The target was an immunity protein Imm33 domain-containing protein from Bacteroidota: MASFFSDKKSSTSPQKAFKESNDTAVFTTKFVLDDKKEITYVTHESDDGAWQFFSDDEFMDFEKVAKVVGLGEIIERDRTVLELADMPIGHYAYRKNISDKWTVQRQEE

The starting binder was a 115-residue nanobody (VHH): QLQLVESGGGLVQAGGSMRLSCAASRNVVSYRVGWHRQAPGKQRELVAKIFETLTNYADSVKGRFTISRDNTKNTVYLQMNSLKVEDTAVYYCAAFRQRSGDQYWGQGTQVTVSS

Predicted complex (target, then binder):
Amino acid sequence: MASFFSDKKSSTSPQKAFKESNDTAVFTTKFVLDDKKEITYVTHESDDGAWQFFSDDEFMDFEKVAKVVGLGEIIERDRTVLELADMPIGHYAYRKNISDKWTVQRQEE
Amino acid sequence: QLQLVESGGGLVQAGGSMRLSCAASRNVVSYRVGWHRQAPGKQRELVAKIFETLTNYADSVKGRFTISRDNTKNTVYLQMNSLKVEDTAVYYCAAFRQRSGDQYWGQGTQVTVSS
Repeated sequence: MASFFSDKKSSTSPQKAFKESNDTAVFTTKFVLDDKKEITYVTHESDDGAWQFFSDDEFMDFEKVAKVVGLGEIIERDRTVLELADMPIGHYAYRKNISDKWTVQRQEE
Repeated sequence: QLQLVESGGGLVQAGGSMRLSCAASRNVVSYRVGWHRQAPGKQRELVAKIFETLTNYADSVKGRFTISRDNTKNTVYLQMNSLKVEDTAVYYCAAFRQRSGDQYWGQGTQVTVSS
């Protein structure tokens, strides 16, 4: 049984699911949605439990670049975010690109 | 409020080296910290940025400049080697945090590269 050849696509944390429904409003940016930039930075906010999904783009005014979408749209765009579904509030995750592993850190207040 | 103070600039001959320091008034671990530069009559441009273990460089400085940080001193450094006249500019430290949109700038330090 050569299972290591047959499991390449299914090895991502398939059992993790967000507690939030796919219709839950989450934040992202026009860079991720419109420019199709890779998601490289994810936050789970302690203040309100919000999830935010960012690319490596910088901006001066969040309101001008921010987009609200359903969580399901993010997951459909990039299933690797499911690896973060159990990330607690007050934490963030980052990676160099979509092929890199997530590094999770506690936010400093 | 976060204050950033640059130091280390000055006059250096082409081919020389210089190290800039950006001292932050508090912890900047959650910020993307970068060096930007502006030559007379030109637009400000990103030179290098650091976030956690991730670094990025403008093509014009790759291999010559190195950004690093010392979190125990709340300081970010820019080591500039093989300096060229075209590196002459005011260098600014900036800290940016995506989740809040916060952005802070230092007052700048002049770097002048003479031939």

The site combined a largely aromatic strand surface on the target (Y41, F54, Y92 and Y94) with an acidic loop running from S55 to M60. Binder CDR2 lay against the tyrosines, CDR3 reached target Y41, F54 and the loop, and binder R32 and K49 paired with the loop's carboxylates. Numbering is sequential along each chain and follows no antibody scheme, and all mutations are in the binder. Every structure and change in binding described here was computed, and none was measured.

The first mutant was N27K/T53I/R99H/Q103W. Binder N27 had hydrogen-bonded to target E108, and R99 had rested on target T43 and F54 while forming a salt bridge with E45. T53 and Q103 had only grazed the target. The combination was predicted to impair binding relative to the start, which remained the running best. No reliable complex was obtained, so the effect could not be traced to any one mutation.

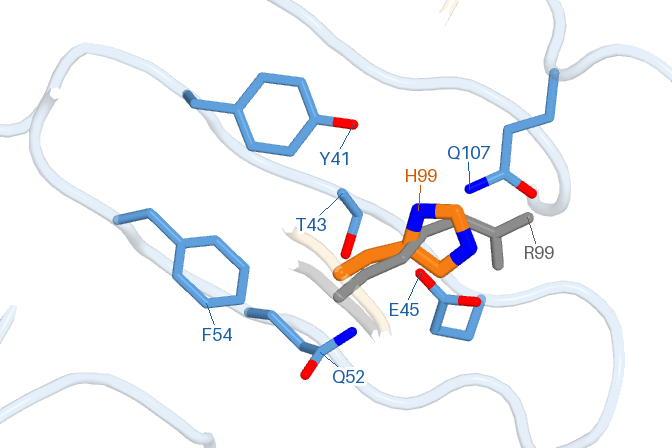
Close-up of R99H, with the old side chain in gray, the new one in orange and target residues, including T43, E45 and F54, in blue. Each close-up shows one of several predicted models, with close polar atoms joined by dashes; the text follows the consensus of the predictions, so the two can differ.

Q98R replaced a CDR3 glutamine that lay against target Y41, F54 and F59 and hydrogen-bonded to the backbone of S55. This mutation was predicted to impair binding severely. The binder could not be placed with confidence, leaving no contacts to explain the result.

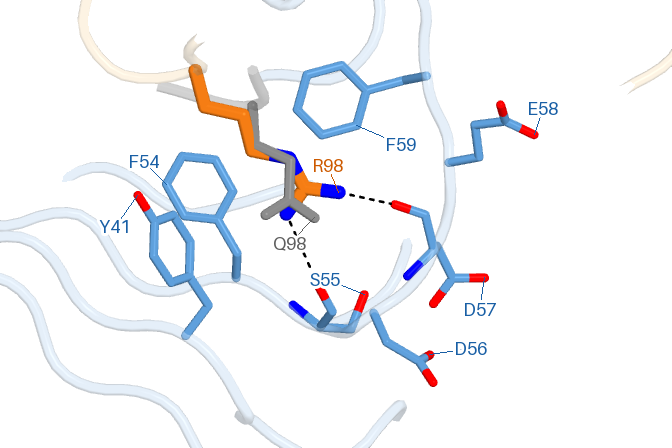
Q98R beside target Y41, F54, S55 and F59.

V29D/S30E/Q98R/R99S joined that substitution to three others. Binder V29 had brushed target Y92 and E108, S30 had no stable partner, and Q98 and R99 had both leaned on target F54. Together, the mutations were predicted to improve binding, and this mutant became the running best.

The new E30 hydrogen-bonded to target Y41 and Q107 and packed against both of them and Y92. Binder R98 retained the contacts with target Y41, F54 and S55 and added a salt bridge to D56, whereas S99 made only glancing contact. Binder R32 also engaged target D56 and E58 more fully. The gain came although D29 and E30 sat near like charges, target E108 and E45 respectively. Arginine at 98 evidently depended on its surroundings, perhaps needing the bulky, positive neighbour at 99 removed, but the individual contributions were not separated.

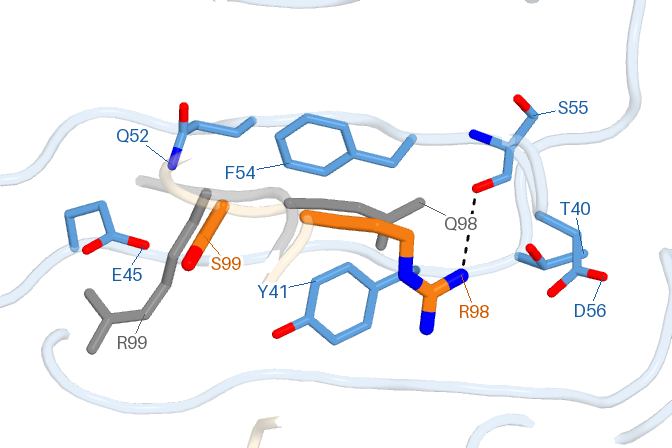
Q98R and R99S with target Y41, E45, F54, S55 and D56.

R98F put an aromatic ring in place of the arginine that now spanned target Y41, F54, S55 and D56. Relative to the new running best, it was predicted to impair binding. The ring lay against target Y41, F54 and F59 but made no polar bonds to the loop, and binder E30 lost its hold on target Y41. Aromatic packing alone appeared insufficient here.

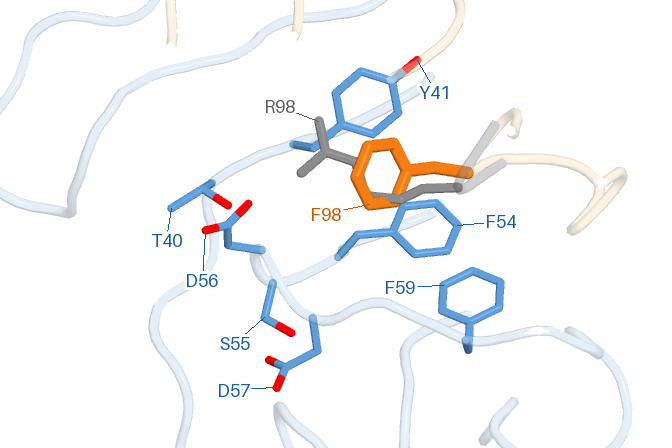
R98F among target Y41, F54, D56 and F59.

Q103Y altered a CDR3 residue that had only skimmed target M60. The tyrosine was predicted to improve binding and was carried forward. It packed against target E58 and M60 and hydrogen-bonded to E58. Tyrosine probably suited this spot because its ring could cover the methionine and the nonpolar stem of the glutamate while its hydroxyl offered a polar partner.

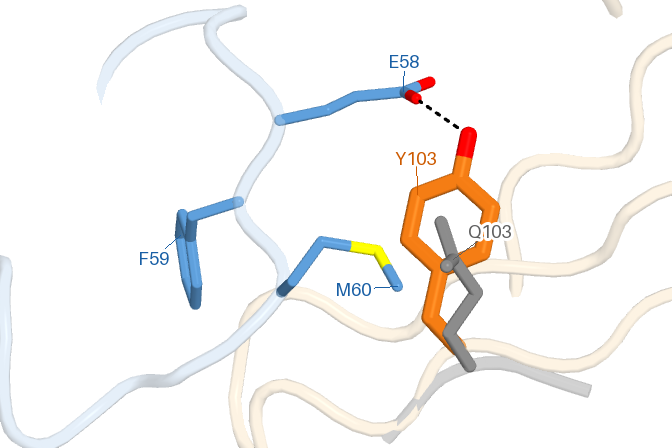
Q103Y next to target E58, F59 and M60.

D29N/F51I/T53I/S99K involved all three CDRs. Binder D29 had touched target E108, F51 had nestled among target Y41, Y92 and Y94, T53 had grazed Y94, and the backbone of S99 had hydrogen-bonded to target Q52. A large impairment of binding was predicted, with no dependable model of the complex. Loss of the F51 ring was a plausible cause, though the other mutations could also have contributed.

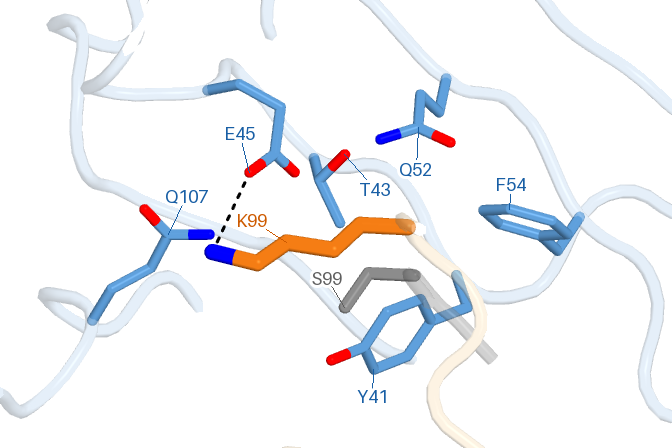
S99K with target T43, E45, Q52 and F54.

In R32G/E52D/R98G/S99D, both arginines had formed salt bridges with target D56, and R32 another with E58. Binder E52 had contacted target Y92 and Y94, and S99 had bonded to target Q52. This set was predicted to impair binding greatly, and its binding geometry was uncertain. Removing two positive charges and adding a negative one probably made a poor match for the acidic loop, and the glycines may have loosened the CDRs.

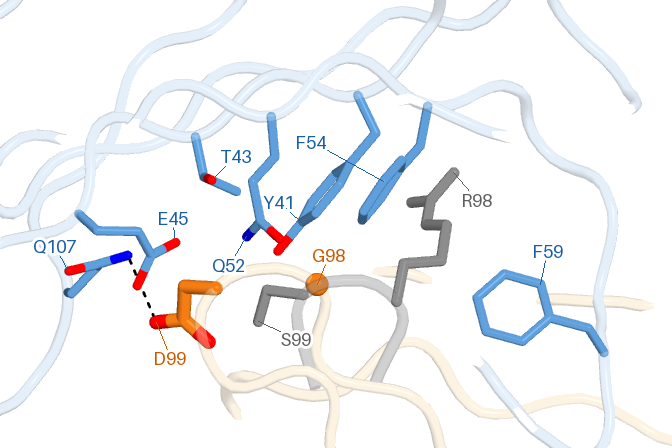
R98G and S99D with target Y41, E45, Q52 and F54.

F51G removed the CDR2 ring that sat against target Y41, Y92 and Y94. Binding was predicted to be impaired. Glycine made no lasting contact with the target, and other contacts shifted: binder T53 settled against target Y94 and K96, while R98 came away from target F54. The rearrangement apparently could not replace the packing against the tyrosines.

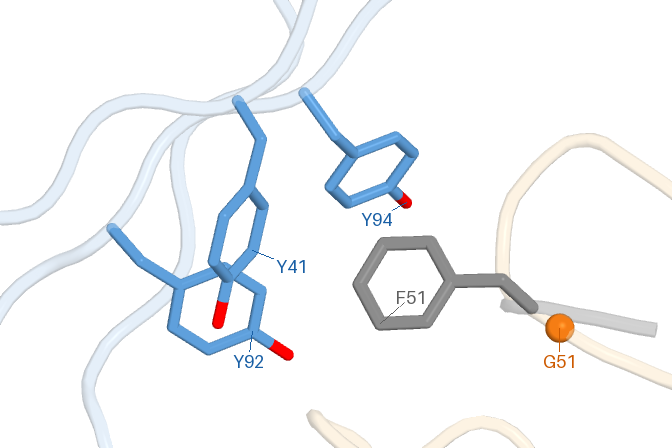
F51G facing target Y41, Y92 and Y94.

F51K exchanged the same tyrosine-facing ring for a flexible, charged chain. Here the predicted impairment was severe, and no trustworthy placement of the binder emerged. Lysine lacks a flat ring face, and burying its charge among the tyrosines may have cost more than leaving the space empty.

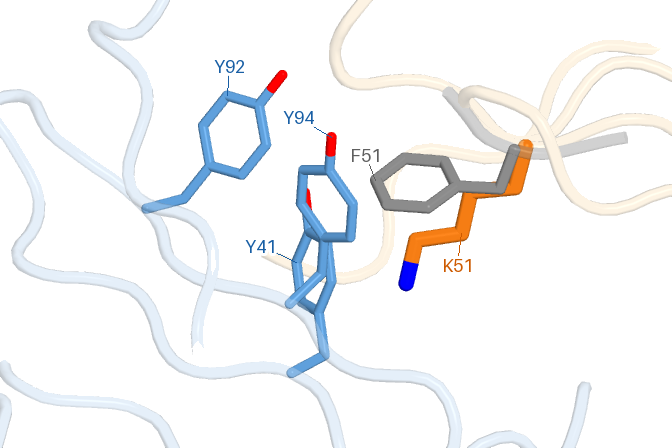
F51K with target Y41, Y92 and Y94.

Y103S shortened the residue that covered target E58 and M60 and hydrogen-bonded to E58. It was predicted to impair binding. Serine found no stable partner, and binder F96 lost its packing against target E58, although K49 and R98 each gained a contact with the loop. A hydroxyl on a short side chain was not enough, which suggested that tyrosine's reach and surface mattered.

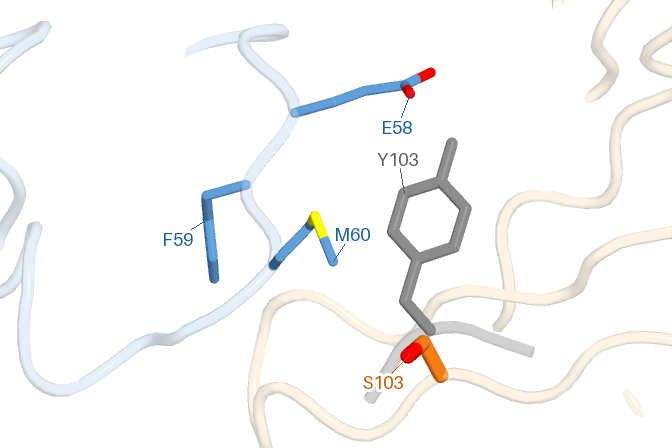
Y103S next to target E58, F59 and M60.

L54E introduced an acid where the binder's leucine had lain on target Y94 and K96. Predicted binding was essentially unchanged, and the running best kept leucine. The glutamate still packed against target K96 but not Y94, and binder K49 lost its salt bridge to target D56. Attraction to the nearby target lysine may have offset these losses, though no salt bridge to it was seen.

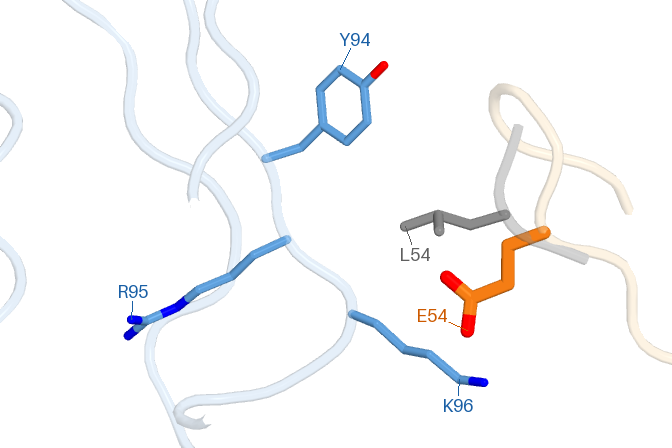
L54E alongside target Y94, R95 and K96.

E52G deleted a CDR2 side chain that hydrogen-bonded to target Y92 and rested against Y92 and Y94. The mutation was predicted to improve binding greatly, giving a new running best. Glycine itself scarcely met target Y94, but the backbone of binder T53 now hydrogen-bonded to that residue, L54 reached target R95, and S99 packed against target F54. Binder E30 gave up its packing on target Y41, and S99 its bond to target Q52. Glycine's small size and backbone freedom probably let CDR2 settle more closely on the strand, and it may also have spared the cost of stripping water from a carboxylate.

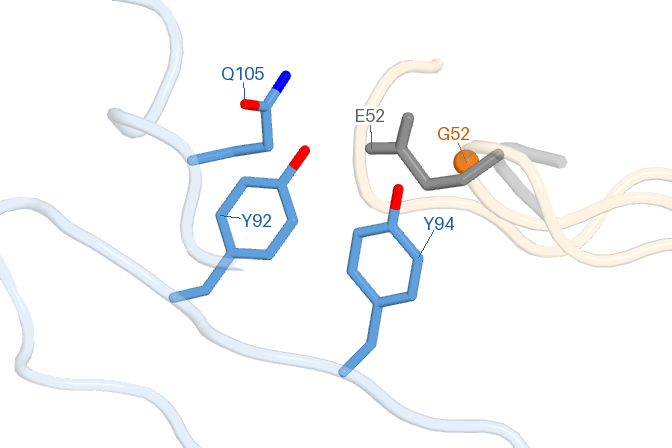
E52G with target Y92, Y94 and Q105.

R98Q restored the original glutamine in place of an arginine that by now hydrogen-bonded to target T40, in addition to contacting Y41, F54, S55 and D56. The reversion was predicted to impair binding. Glutamine regained its starting contacts but had neither the T40 bond nor the D56 salt bridge, and binder R32 lost part of its grip on the acidic loop. The preference at 98 was thus the reverse of that in the starting binder, probably because arginine could now support a wider polar network.

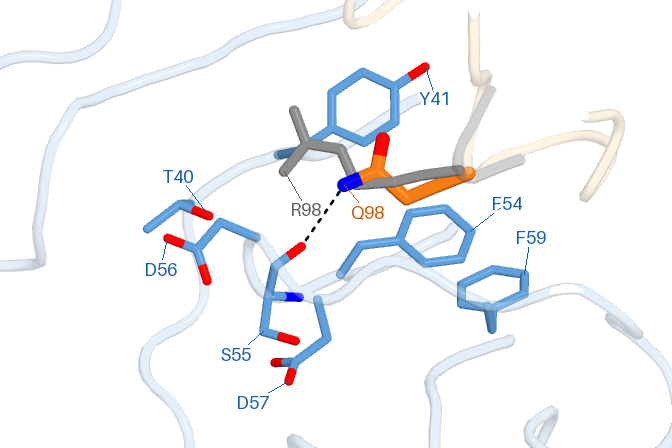
R98Q among target T40, Y41, F54, S55 and D56.

L54I changed the branching of a side chain lying along target Y94, R95 and K96. No appreciable change in binding was predicted, and the mutation was not retained. Isoleucine touched the same residues, suggesting that exact shape mattered little here.

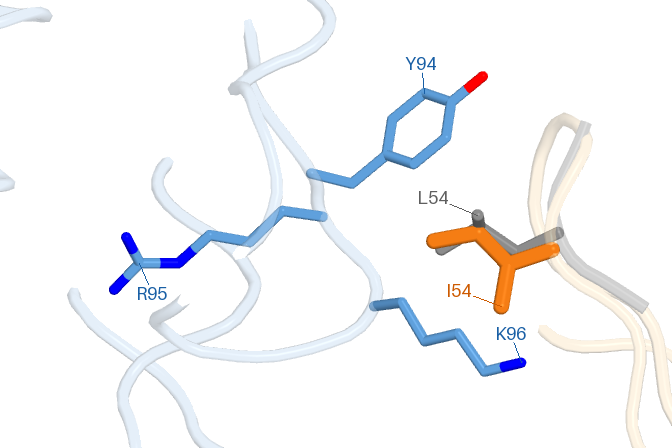
L54I alongside target Y94, R95 and K96.

R98Y placed a hydroxyl-bearing ring where arginine bonded to target T40, S55 and D56 and packed against Y41 and F54. It was predicted to impair binding sharply. Tyrosine kept the packing and hydrogen-bonded to target D56, but lacked the salt bridge and the bonds to T40 and S55. Binder F51 also parted from target Y92, and S99 from target F54. As with phenylalanine, a rigid ring seemed unable to reproduce the polar reach of arginine.

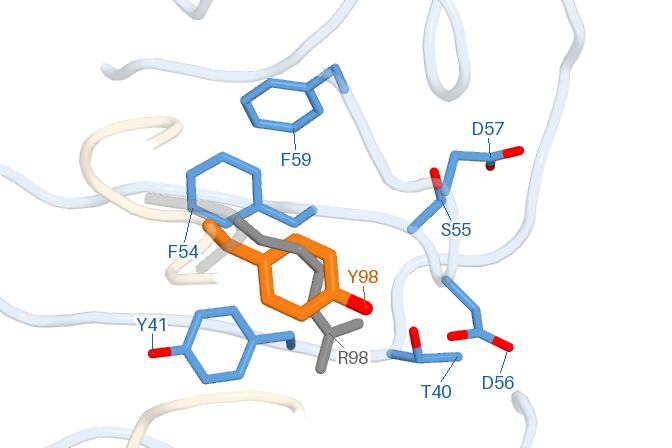
R98Y among target T40, Y41, F54 and D56.

The next mutant was N27R/T53Y/L54D/G101I. Binder N27 had rested on target E108, T53 and L54 had held the target's Y94 to K96 stretch, and G101 had lightly touched target F59, M60 and F62. These mutations were predicted to impair binding heavily, and the complex could not be modelled reliably. The larger side chains may have crowded the interface, but no single cause could be identified.

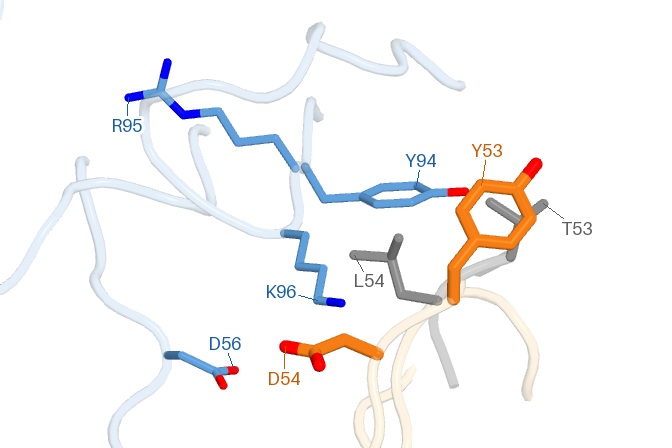
L54D and T53Y with target D56, Y94, R95 and K96.

R32F/F51W/L54F/F96L altered both halves of the interface. Binder R32 had paired with target D56 and E58, F96 had lain on target E58 and F59, F51 had met the three tyrosines, and L54 had run along target Y94 to K96. The prediction was again a large impairment of binding. With no credible arrangement to inspect, overfilling at CDR2 and weaker contact with the acidic loop both remained conjectures.

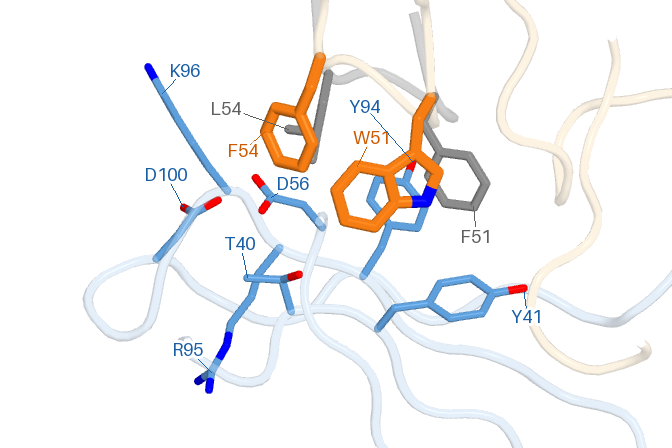
F51W and L54F with target Y41, Y94, R95 and K96.

R32Y replaced the CDR1 arginine that formed salt bridges with target D56 and E58 and hydrogen-bonded to the D56 backbone. Binding was predicted to stay about the same, and arginine remained in the running best. Tyrosine packed against target D56, binder K49 gained a salt bridge to target E58, and R98 lost its own to D56. The new contacts may have compensated, implying that no single salt bridge to this loop was indispensable.

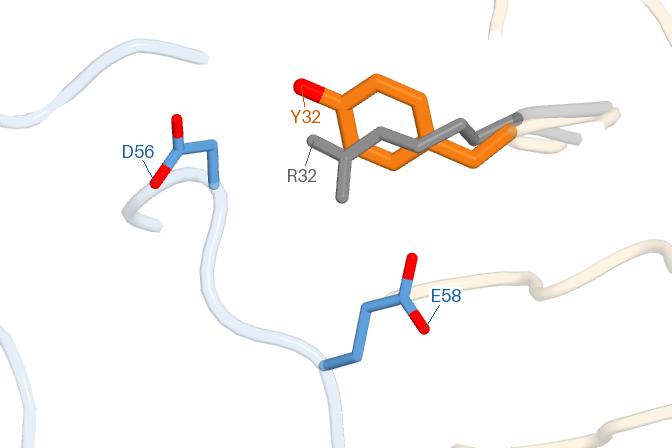
R32Y beside target D56 and E58.

F51V substituted a small, branched hydrophobic residue for the ring contacting target Y41, Y92 and Y94. This was predicted to impair binding strongly. Valine only brushed target Y41 and Y94, and the hydrogen bond from binder E30 to Y41 shifted to the binder's backbone. Hydrophobicity without the size and flat face of phenylalanine appeared inadequate.

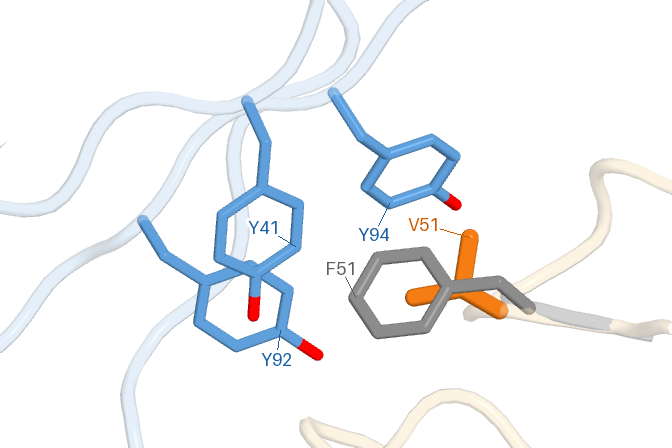
F51V facing target Y41, Y92 and Y94.

The best design overall carried V29D/S30E/E52G/Q98R/R99S/Q103Y: QLQLVESGGGLVQAGGSMRLSCAASRNVDEYRVGWHRQAPGKQRELVAKIFGTLTNYADSVKGRFTISRDNTKNTVYLQMNSLKVEDTAVYYCAAFRRSSGDYYWGQGTQVTVSS

It was predicted to bind far better than the starting nanobody, and its interface was modelled with confidence.

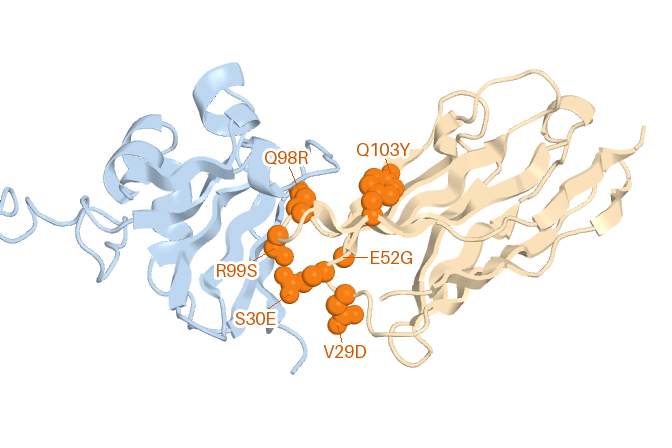
The whole final complex, with the target in pale blue, the binder in pale orange and the side chains that differ from the start as orange spheres.

Overall, the predictions favored a binder that covered the target's aromatic surface while making polar contacts with its acidic loop. The clearest preferences were phenylalanine at binder position 51 against target Y41, Y92 and Y94, glycine at 52 beside it, and tyrosine at 103 over target E58 and M60. Arginine at 98 linked the aromatic surface to the loop, but was favored only in designs that also carried D29, E30 and S99. Binder E30, bonded to target Y41 and Q107, and F96, against target E58 and F59, contributed contacts but were never varied alone. There was more latitude at binder position 54, which accepted isoleucine or glutamate for leucine, and at 32, which accepted tyrosine for arginine.

The predictions argued against small or charged residues at 51, a short side chain at 103, aromatic rings at 98 and, less certainly, adjacent arginines at 98 and 99 or the removal of several positive charges facing the acidic loop.